Replacements in an antibody Fv against a thioredoxin-like protein

The starting design was an antibody Fv modelled against a thioredoxin-like fold domain-containing protein from an Anaerolineaceae bacterium. Every structure and every effect described here was computed, not measured.

Target sequence: MDTLTVYIADDCWSCAETQRILEDVVPQFPNLLLNLVNTAEQPLPENVFAVPTYLLNGKIISLGNPTREALEKRLASIAAK

Starting design: VH: QVQLKQSGAELMKPGASVKISCKATGYTFTDYVMEWVKQRPGHGLEWIGEIDPADGNTNYNEKFKGKATLTADTSSNTAYMQLSSLTSEDSAVYYCARADYFMVFGKEAYIWDFWGQGTSVTVSS VL: DIQLTQSPASLSASVGETVTITCRASGNINNILAWYQQKQGKSPQLLVYNAQILEDGVPSRFSGSGSGTQYSLKINSLQPEDFGNYYCQHIDADPSTFGGGTKLELK

Residues are numbered sequentially along each chain. The heavy-chain CDR-H3 loop lay along a target strand, with Met103 and Phe105 hydrogen-bonding backbone to backbone across target Ile61 and Leu63, and heavy-chain Phe102 resting against both. Heavy-chain Asp100 formed salt bridges with target Lys59 and Arg74, and that lysine also paired with heavy-chain Asp113 and light-chain Glu55. Light-chain Ile53 covered a hydrophobic patch of target Phe49, Ile60 and Leu63. This design was the first baseline.

With arginine in place of heavy-chain Val104 and glutamine in place of heavy-chain Asp113, both in CDR-H3, predicted binding deteriorated. The valine had only grazed target Leu63, while the aspartate had paired with target Lys59. The variant could not be placed reliably, so its contacts were unknown. Adding positive charge and removing negative charge plausibly suited this basic surface poorly.

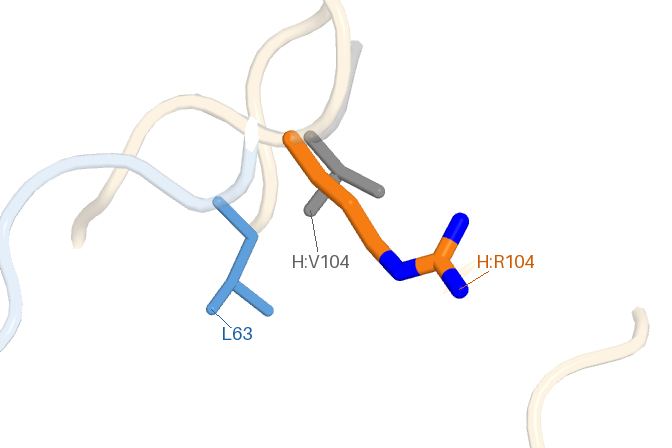
Arginine (orange) in place of heavy-chain Val104 (gray), with target Leu63 (blue). In every panel, a dashed line is a polar contact in that particular model; only those that persist from model to model count as bonds in the text.

Glutamate in place of heavy-chain Tyr101, in CDR-H3, did not appreciably alter predicted binding. The tyrosine's contact with target Lys73 disappeared, while the backbone hydrogen bond to target Arg74 survived. The ring therefore seemed dispensable, though the baseline stayed as it was.

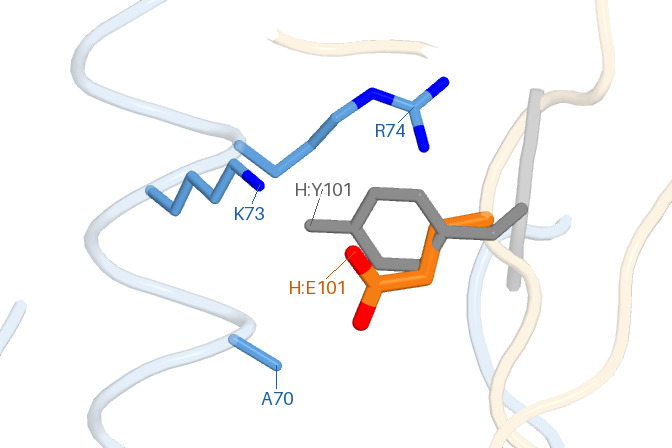
Glutamate in place of heavy-chain Tyr101, with target Ala70, Lys73 and Arg74.

The variant with aspartate in place of heavy-chain Tyr110 was predicted to bind about as well as the baseline. Neither residue at this CDR-H3 position made lasting contact with the target. Heavy-chain Glu108 gained a salt bridge with target Lys73 without evident benefit, and the replacement was not kept.

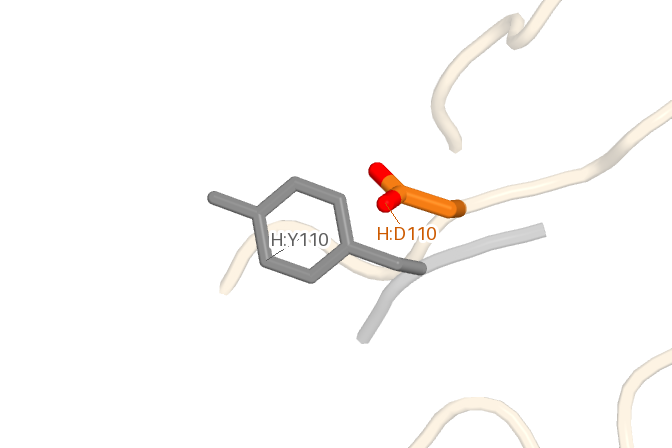
Aspartate in place of heavy-chain Tyr110.

For methionine in place of light-chain Gln52 and tyrosine in place of light-chain Glu55, both in CDR-L2, the computed change in binding was negligible. Their respective contacts with target Phe49 and Lys59 vanished, and the pose shifted. Heavy-chain Asp100 let go of target Arg74, and light-chain Ile53 left target Ile60 and Leu63, while heavy-chain Tyr32 met target Lys59. The contacts did not explain why these losses cost so little. The baseline stood.

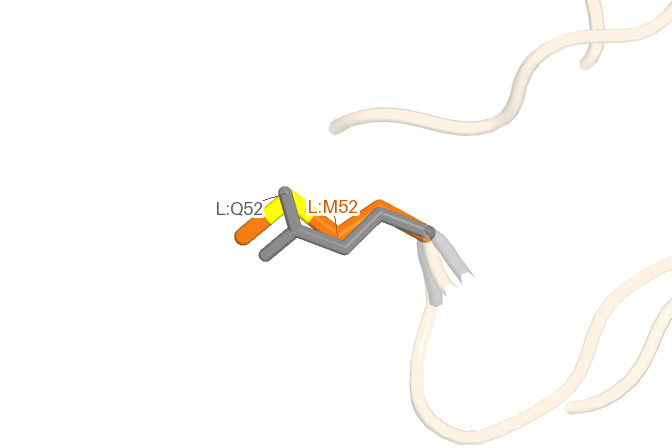
Methionine in place of light-chain Gln52, with the old binder laid onto the new pose.

Valine in place of heavy-chain Ala109 and arginine in place of light-chain Gln52 made for a better predicted binder. Heavy-chain position 109 had no steady target contact before or after. The arginine lay against target Phe49 as the glutamine had, while light-chain Ile53 lost touch with target Leu63. A positive guanidinium group can interact favorably with an aromatic ring, which may have helped, but neither replacement was tested alone. Both entered the baseline.

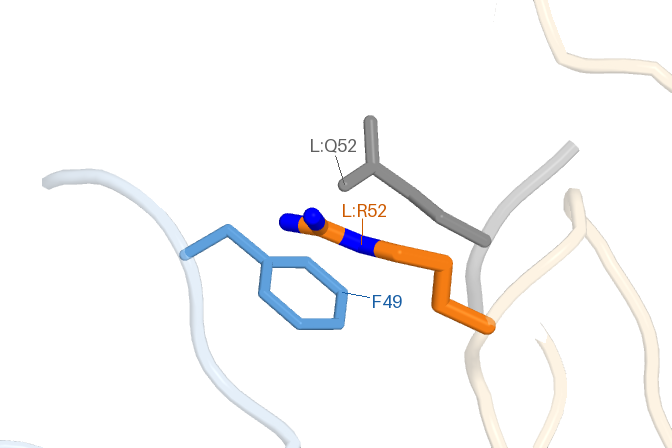
Arginine in place of light-chain Gln52, with target Phe49.

Glutamate in place of heavy-chain Tyr101 together with serine in place of heavy-chain Met103 seemed to help modelled binding. The tyrosine had only brushed the target helix in this baseline, whereas the glutamate formed a salt bridge with target Lys73 and a backbone hydrogen bond to Arg74. The serine kept the backbone bonds to target Ile61 and Leu63 and the contact with Ser62, and touched Pro66 instead of Ala70. Heavy-chain Phe102 and Phe105 gained contacts along the strand, although heavy-chain Asp100 lost target Lys59. Since the glutamate alone had been neutral earlier, the serine or the combination may have let the loop settle closer. Both were carried forward.

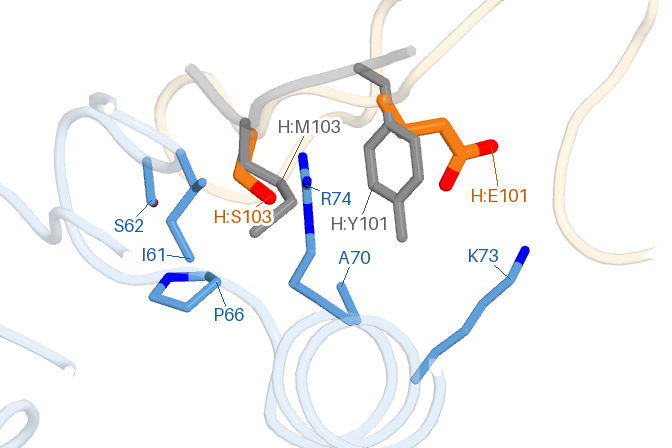
Serine in place of heavy-chain Met103 and glutamate in place of heavy-chain Tyr101, with target Ser62, Pro66, Ala70, Lys73 and Arg74.

After leucine was put in place of heavy-chain Phe102 and lysine in place of light-chain Arg52, predicted binding weakened. The leucine still touched target Ile60 and Ile61 but no longer reached Ser62 or Leu63, and the lysine only skimmed target Phe49. Light-chain Tyr49 lost its hydrogen bond to target Ile60. Heavy-chain Asp100 regained target Lys59, but the like-charged heavy-chain Arg98 also drew near it. The cost could not be assigned to either replacement, and neither was kept.

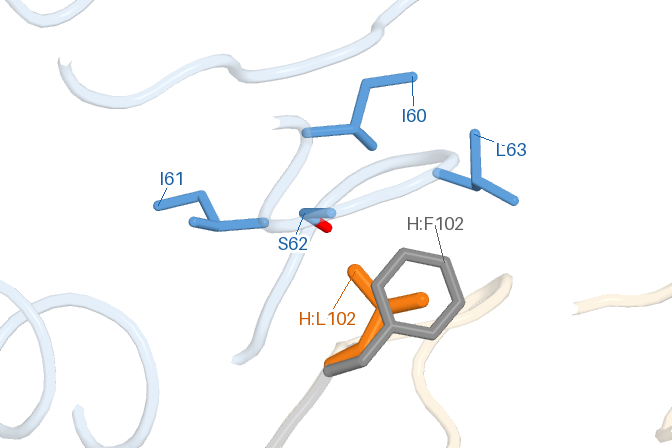
Leucine in place of heavy-chain Phe102, with target Ile60, Ile61, Ser62 and Leu63.

Histidine in place of heavy-chain Ser103, with lysine in place of light-chain Arg52, sharply reduced predicted binding. The histidine kept the backbone bonds to the strand but lost target Pro66, and the backbone bond between heavy-chain Gly106 and target Asn65 broke. The lysine still lay against target Phe49. A ring may have crowded the loop, though the lysine could have contributed. The baseline was retained.

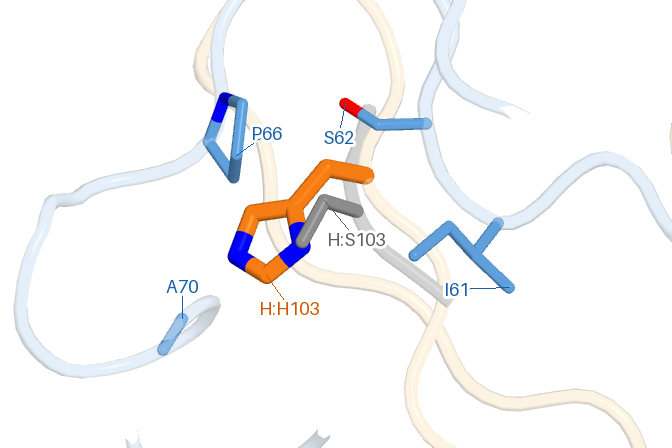
Histidine in place of heavy-chain Ser103, with target Ile61, Ser62, Pro66 and Ala70.

The variant with methionine in place of heavy-chain Ser103 and glycine in place of heavy-chain Phe105 was predicted to bind far worse. The backbone bonds held and the methionine reached target Ala70 again, but the glycine gave up the ring's contacts with target Leu63 and Gly64. Heavy-chain Phe102 also left target Ser62. Renewed bulk at one position and added flexibility at the other were both possible causes, and the pair was dropped.

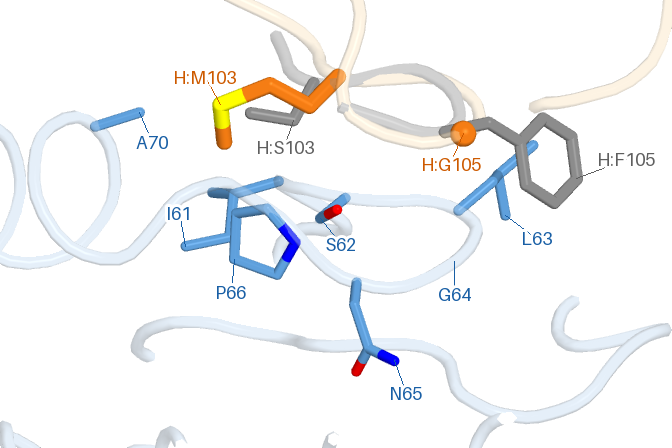
Methionine in place of heavy-chain Ser103 and glycine in place of heavy-chain Phe105, with target Ile61 through Pro66 and Ala70.

For leucine in place of heavy-chain Phe102 and aspartate in place of heavy-chain Phe105, the computed change in binding was an increase. The leucine again touched only target Ile60 and Ile61, and the aspartate retained just the backbone bond to target Leu63. Light-chain Leu54 gained a backbone hydrogen bond to target Asn47. Target Lys59 traded light-chain Glu55 for heavy-chain Asp100, with heavy-chain Arg98 close by, and light-chain Tyr49 lost its hold on the strand. These mixed changes did not clearly explain the gain, although added negative charge may have suited the basic site. This became the baseline.

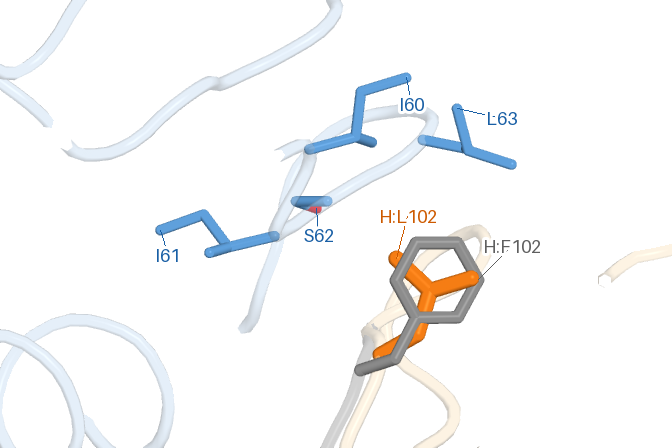
Leucine in place of heavy-chain Phe102, with target Ile60 through Leu63.

Lysine in place of light-chain Arg52 and phenylalanine in place of light-chain Ile53 made for a much worse predicted binder. Both positions came away from the target, giving up the patch of Phe49, Ile60 and Leu63. Heavy-chain Asp31 and Asp100 also lost target Ser77 and Arg74, respectively. The rigid ring may not have fitted where the branched isoleucine had, but its effect was not separated from the lysine's. Neither was kept.

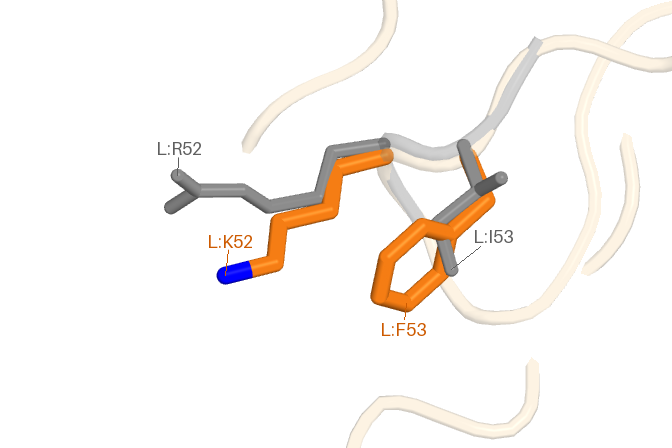
Phenylalanine in place of light-chain Ile53 and lysine in place of light-chain Arg52, with the old binder laid onto the new pose.

Leucine in place of heavy-chain Glu101 seemed to hurt modelled binding. Both residues made the backbone hydrogen bond to target Arg74, and the glutamate had no steady salt bridge in this baseline, so direct contacts did not explain the result. Looser attraction to target Lys73 and Arg74 may have been lost, or this charged spot may have tolerated glutamate and tyrosine better than a wholly nonpolar side chain. The glutamate stayed.

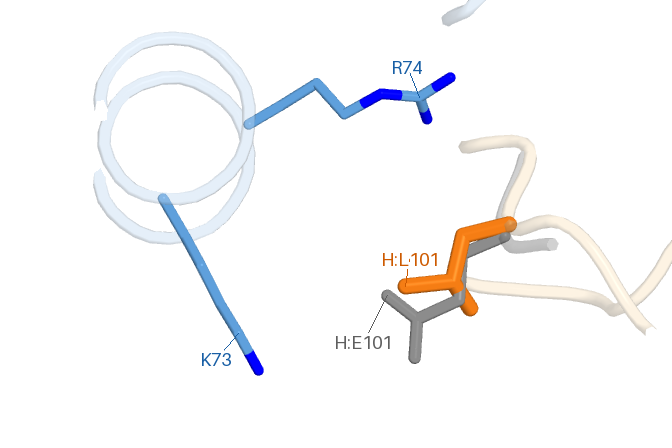
Leucine in place of heavy-chain Glu101, with target Lys73 and Arg74.

With glutamine in place of light-chain Tyr49 and glycine in place of light-chain Asn50, predicted binding deteriorated greatly. These residues, where the framework meets CDR-L2, had lightly touched target Ile60 and Leu63. Those contacts vanished, as did the bond from light-chain Leu54 to target Asn47. New contacts from heavy-chain Asp31 to target Lys81 and heavy-chain Glu108 to target Ala70 did not compensate. The original pair, which perhaps supported the shape of CDR-L2, was retained.

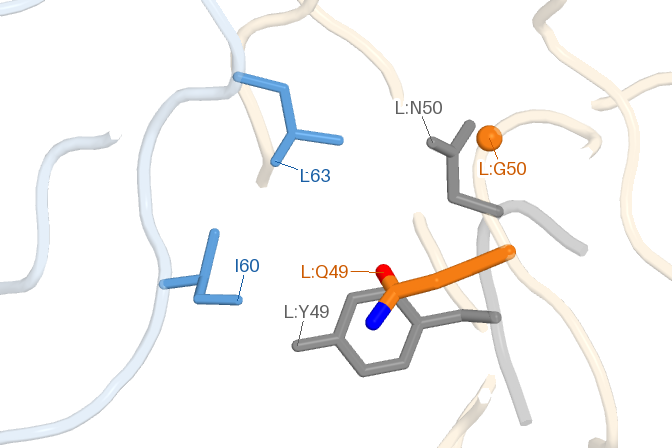
Glycine in place of light-chain Asn50 and glutamine in place of light-chain Tyr49, with target Ile60 and Leu63.

Phenylalanine in place of heavy-chain Ser103, on its own, strongly reduced predicted binding. The backbone bonds to the strand persisted, but the ring touched target Ala70 instead of Pro66, and heavy-chain Gly106 lost its bond to target Asn65. This echoed the histidine variant and suggested that a ring here pushed the following stretch of loop off the target. The serine stayed.

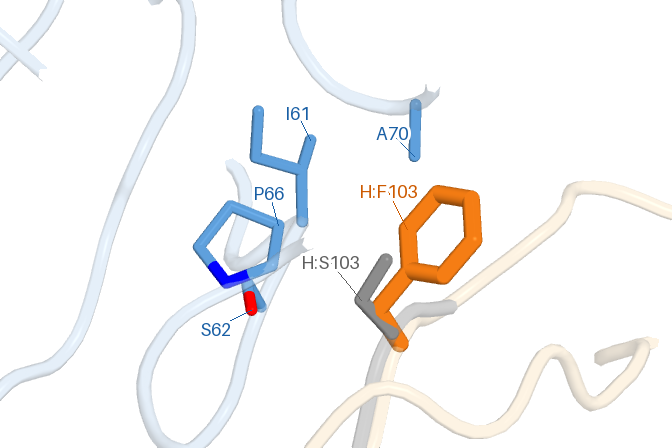
Phenylalanine in place of heavy-chain Ser103, with target Ile61, Ser62, Pro66 and Ala70.

The variant with glutamine in place of heavy-chain Leu102 and lysine in place of heavy-chain Asp105 was expected to bind far worse. No dependable pose emerged. The leucine had covered target Ile60 and Ile61, and the aspartate had bonded to the backbone of target Leu63. A polar amide probably matched the isoleucines poorly, and the charge reversal may have added repulsion. The baseline stood.

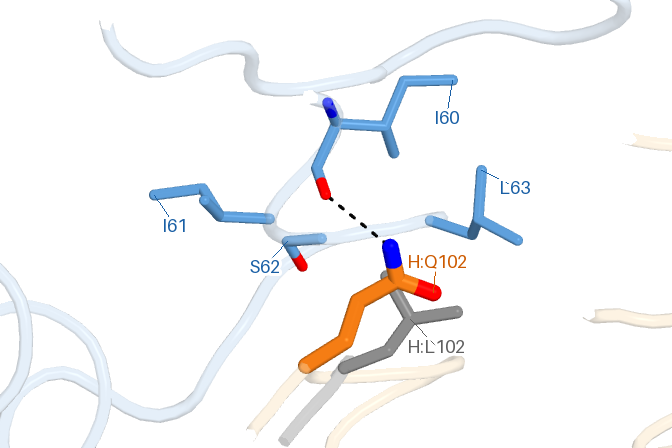
Glutamine in place of heavy-chain Leu102, with target Ile60 through Leu63.

For threonine in place of heavy-chain Ser103 and lysine in place of light-chain Arg52, the computed change in binding was a large decrease. The threonine reproduced the serine's contacts. The visible losses lay in the light chain, where Lys52 left target Phe49, Ile53 left target Ile60, and Leu54 lost its bond to target Asn47. That pointed toward the lysine without clearing threonine's extra methyl group. Both were discarded.

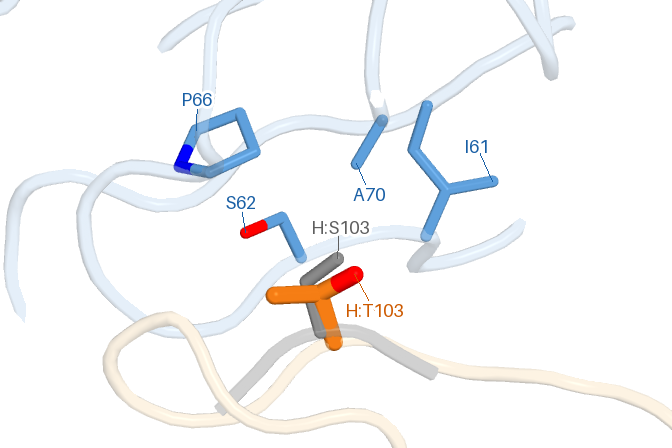
Threonine in place of heavy-chain Ser103, with target Ile61, Ser62, Pro66 and Ala70.

Alanine in place of heavy-chain Gly106 and glycine in place of light-chain Ala93 made for a better predicted binder. The new alanine kept the backbone bond to target Asn65, while light-chain position 93, in CDR-L3, had no steady target contact either way. Alanine may have stiffened CDR-H3 in its bound shape, but the contacts did not reveal which replacement mattered. Both joined the baseline.

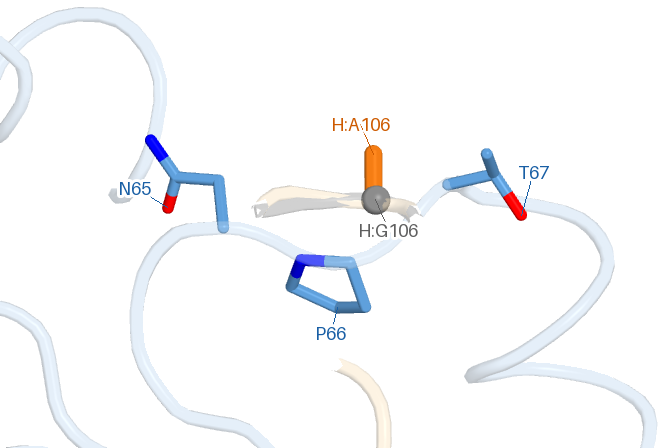
Alanine in place of heavy-chain Gly106, with target Asn65, Pro66 and Thr67.

Leucine in place of light-chain Ile32, in CDR-L1, seemed to help predicted binding. Neither residue held a steady contact with the target, so the interface offered no explanation, and any effect was presumably indirect. The replacement was kept.

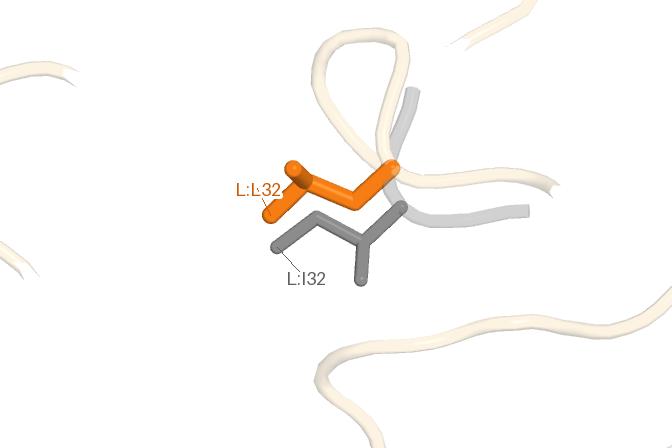
Leucine in place of light-chain Ile32.

That variant was the best overall, with a confidently modelled interface and far better predicted binding than the start. It carried heavy-chain Glu101, Leu102, Ser103, Asp105, Ala106 and Val109, and light-chain Leu32, Arg52 and Gly93.

Final design: VH: QVQLKQSGAELMKPGASVKISCKATGYTFTDYVMEWVKQRPGHGLEWIGEIDPADGNTNYNEKFKGKATLTADTSSNTAYMQLSSLTSEDSAVYYCARADELSVDAKEVYIWDFWGQGTSVTVSS VL: DIQLTQSPASLSASVGETVTITCRASGNINNLLAWYQQKQGKSPQLLVYNARILEDGVPSRFSGSGSGTQYSLKINSLQPEDFGNYYCQHIDGDPSTFGGGTKLELK

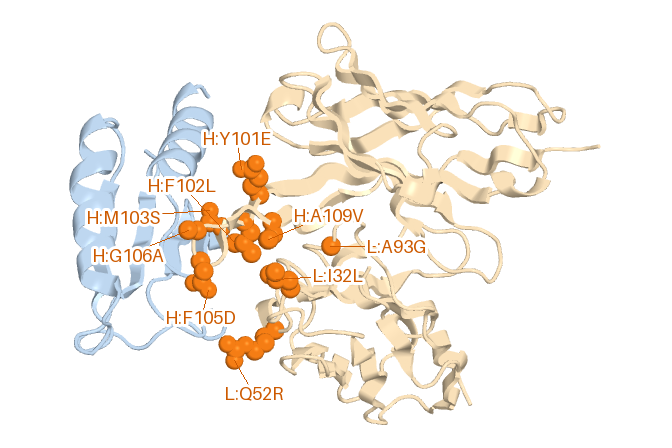
The whole final complex, with the target pale blue, the binder pale orange and side chains that differ from the start as orange spheres.

The predictions favored a CDR-H3 that paired its backbone with target Ile61, Leu63 and Asn65 through heavy-chain positions 103, 105 and 106. In that loop they preferred a hydrophobic side chain at 102, a small serine at 103 and, as parts of paired replacements, aspartate at 105 and alanine at 106. Acidic heavy-chain residues at 31, 100, 101 and 113 met target Lys59, Lys73, Arg74 and Lys81. On the light chain, the favored arrangement had Arg52 against target Phe49, Ile53 over the hydrophobic patch, and Tyr49 and Asn50 left intact.

The clearest things to avoid, each predicted from a single replacement, were a bulky ring at heavy-chain 103 and leucine at heavy-chain 101. Paired variants also argued, less decisively, against added positive charge in CDR-H3, a polar residue at heavy-chain 102, glycine at heavy-chain 105, phenylalanine at light-chain 53, and lysine as a stand-in for light-chain Arg52.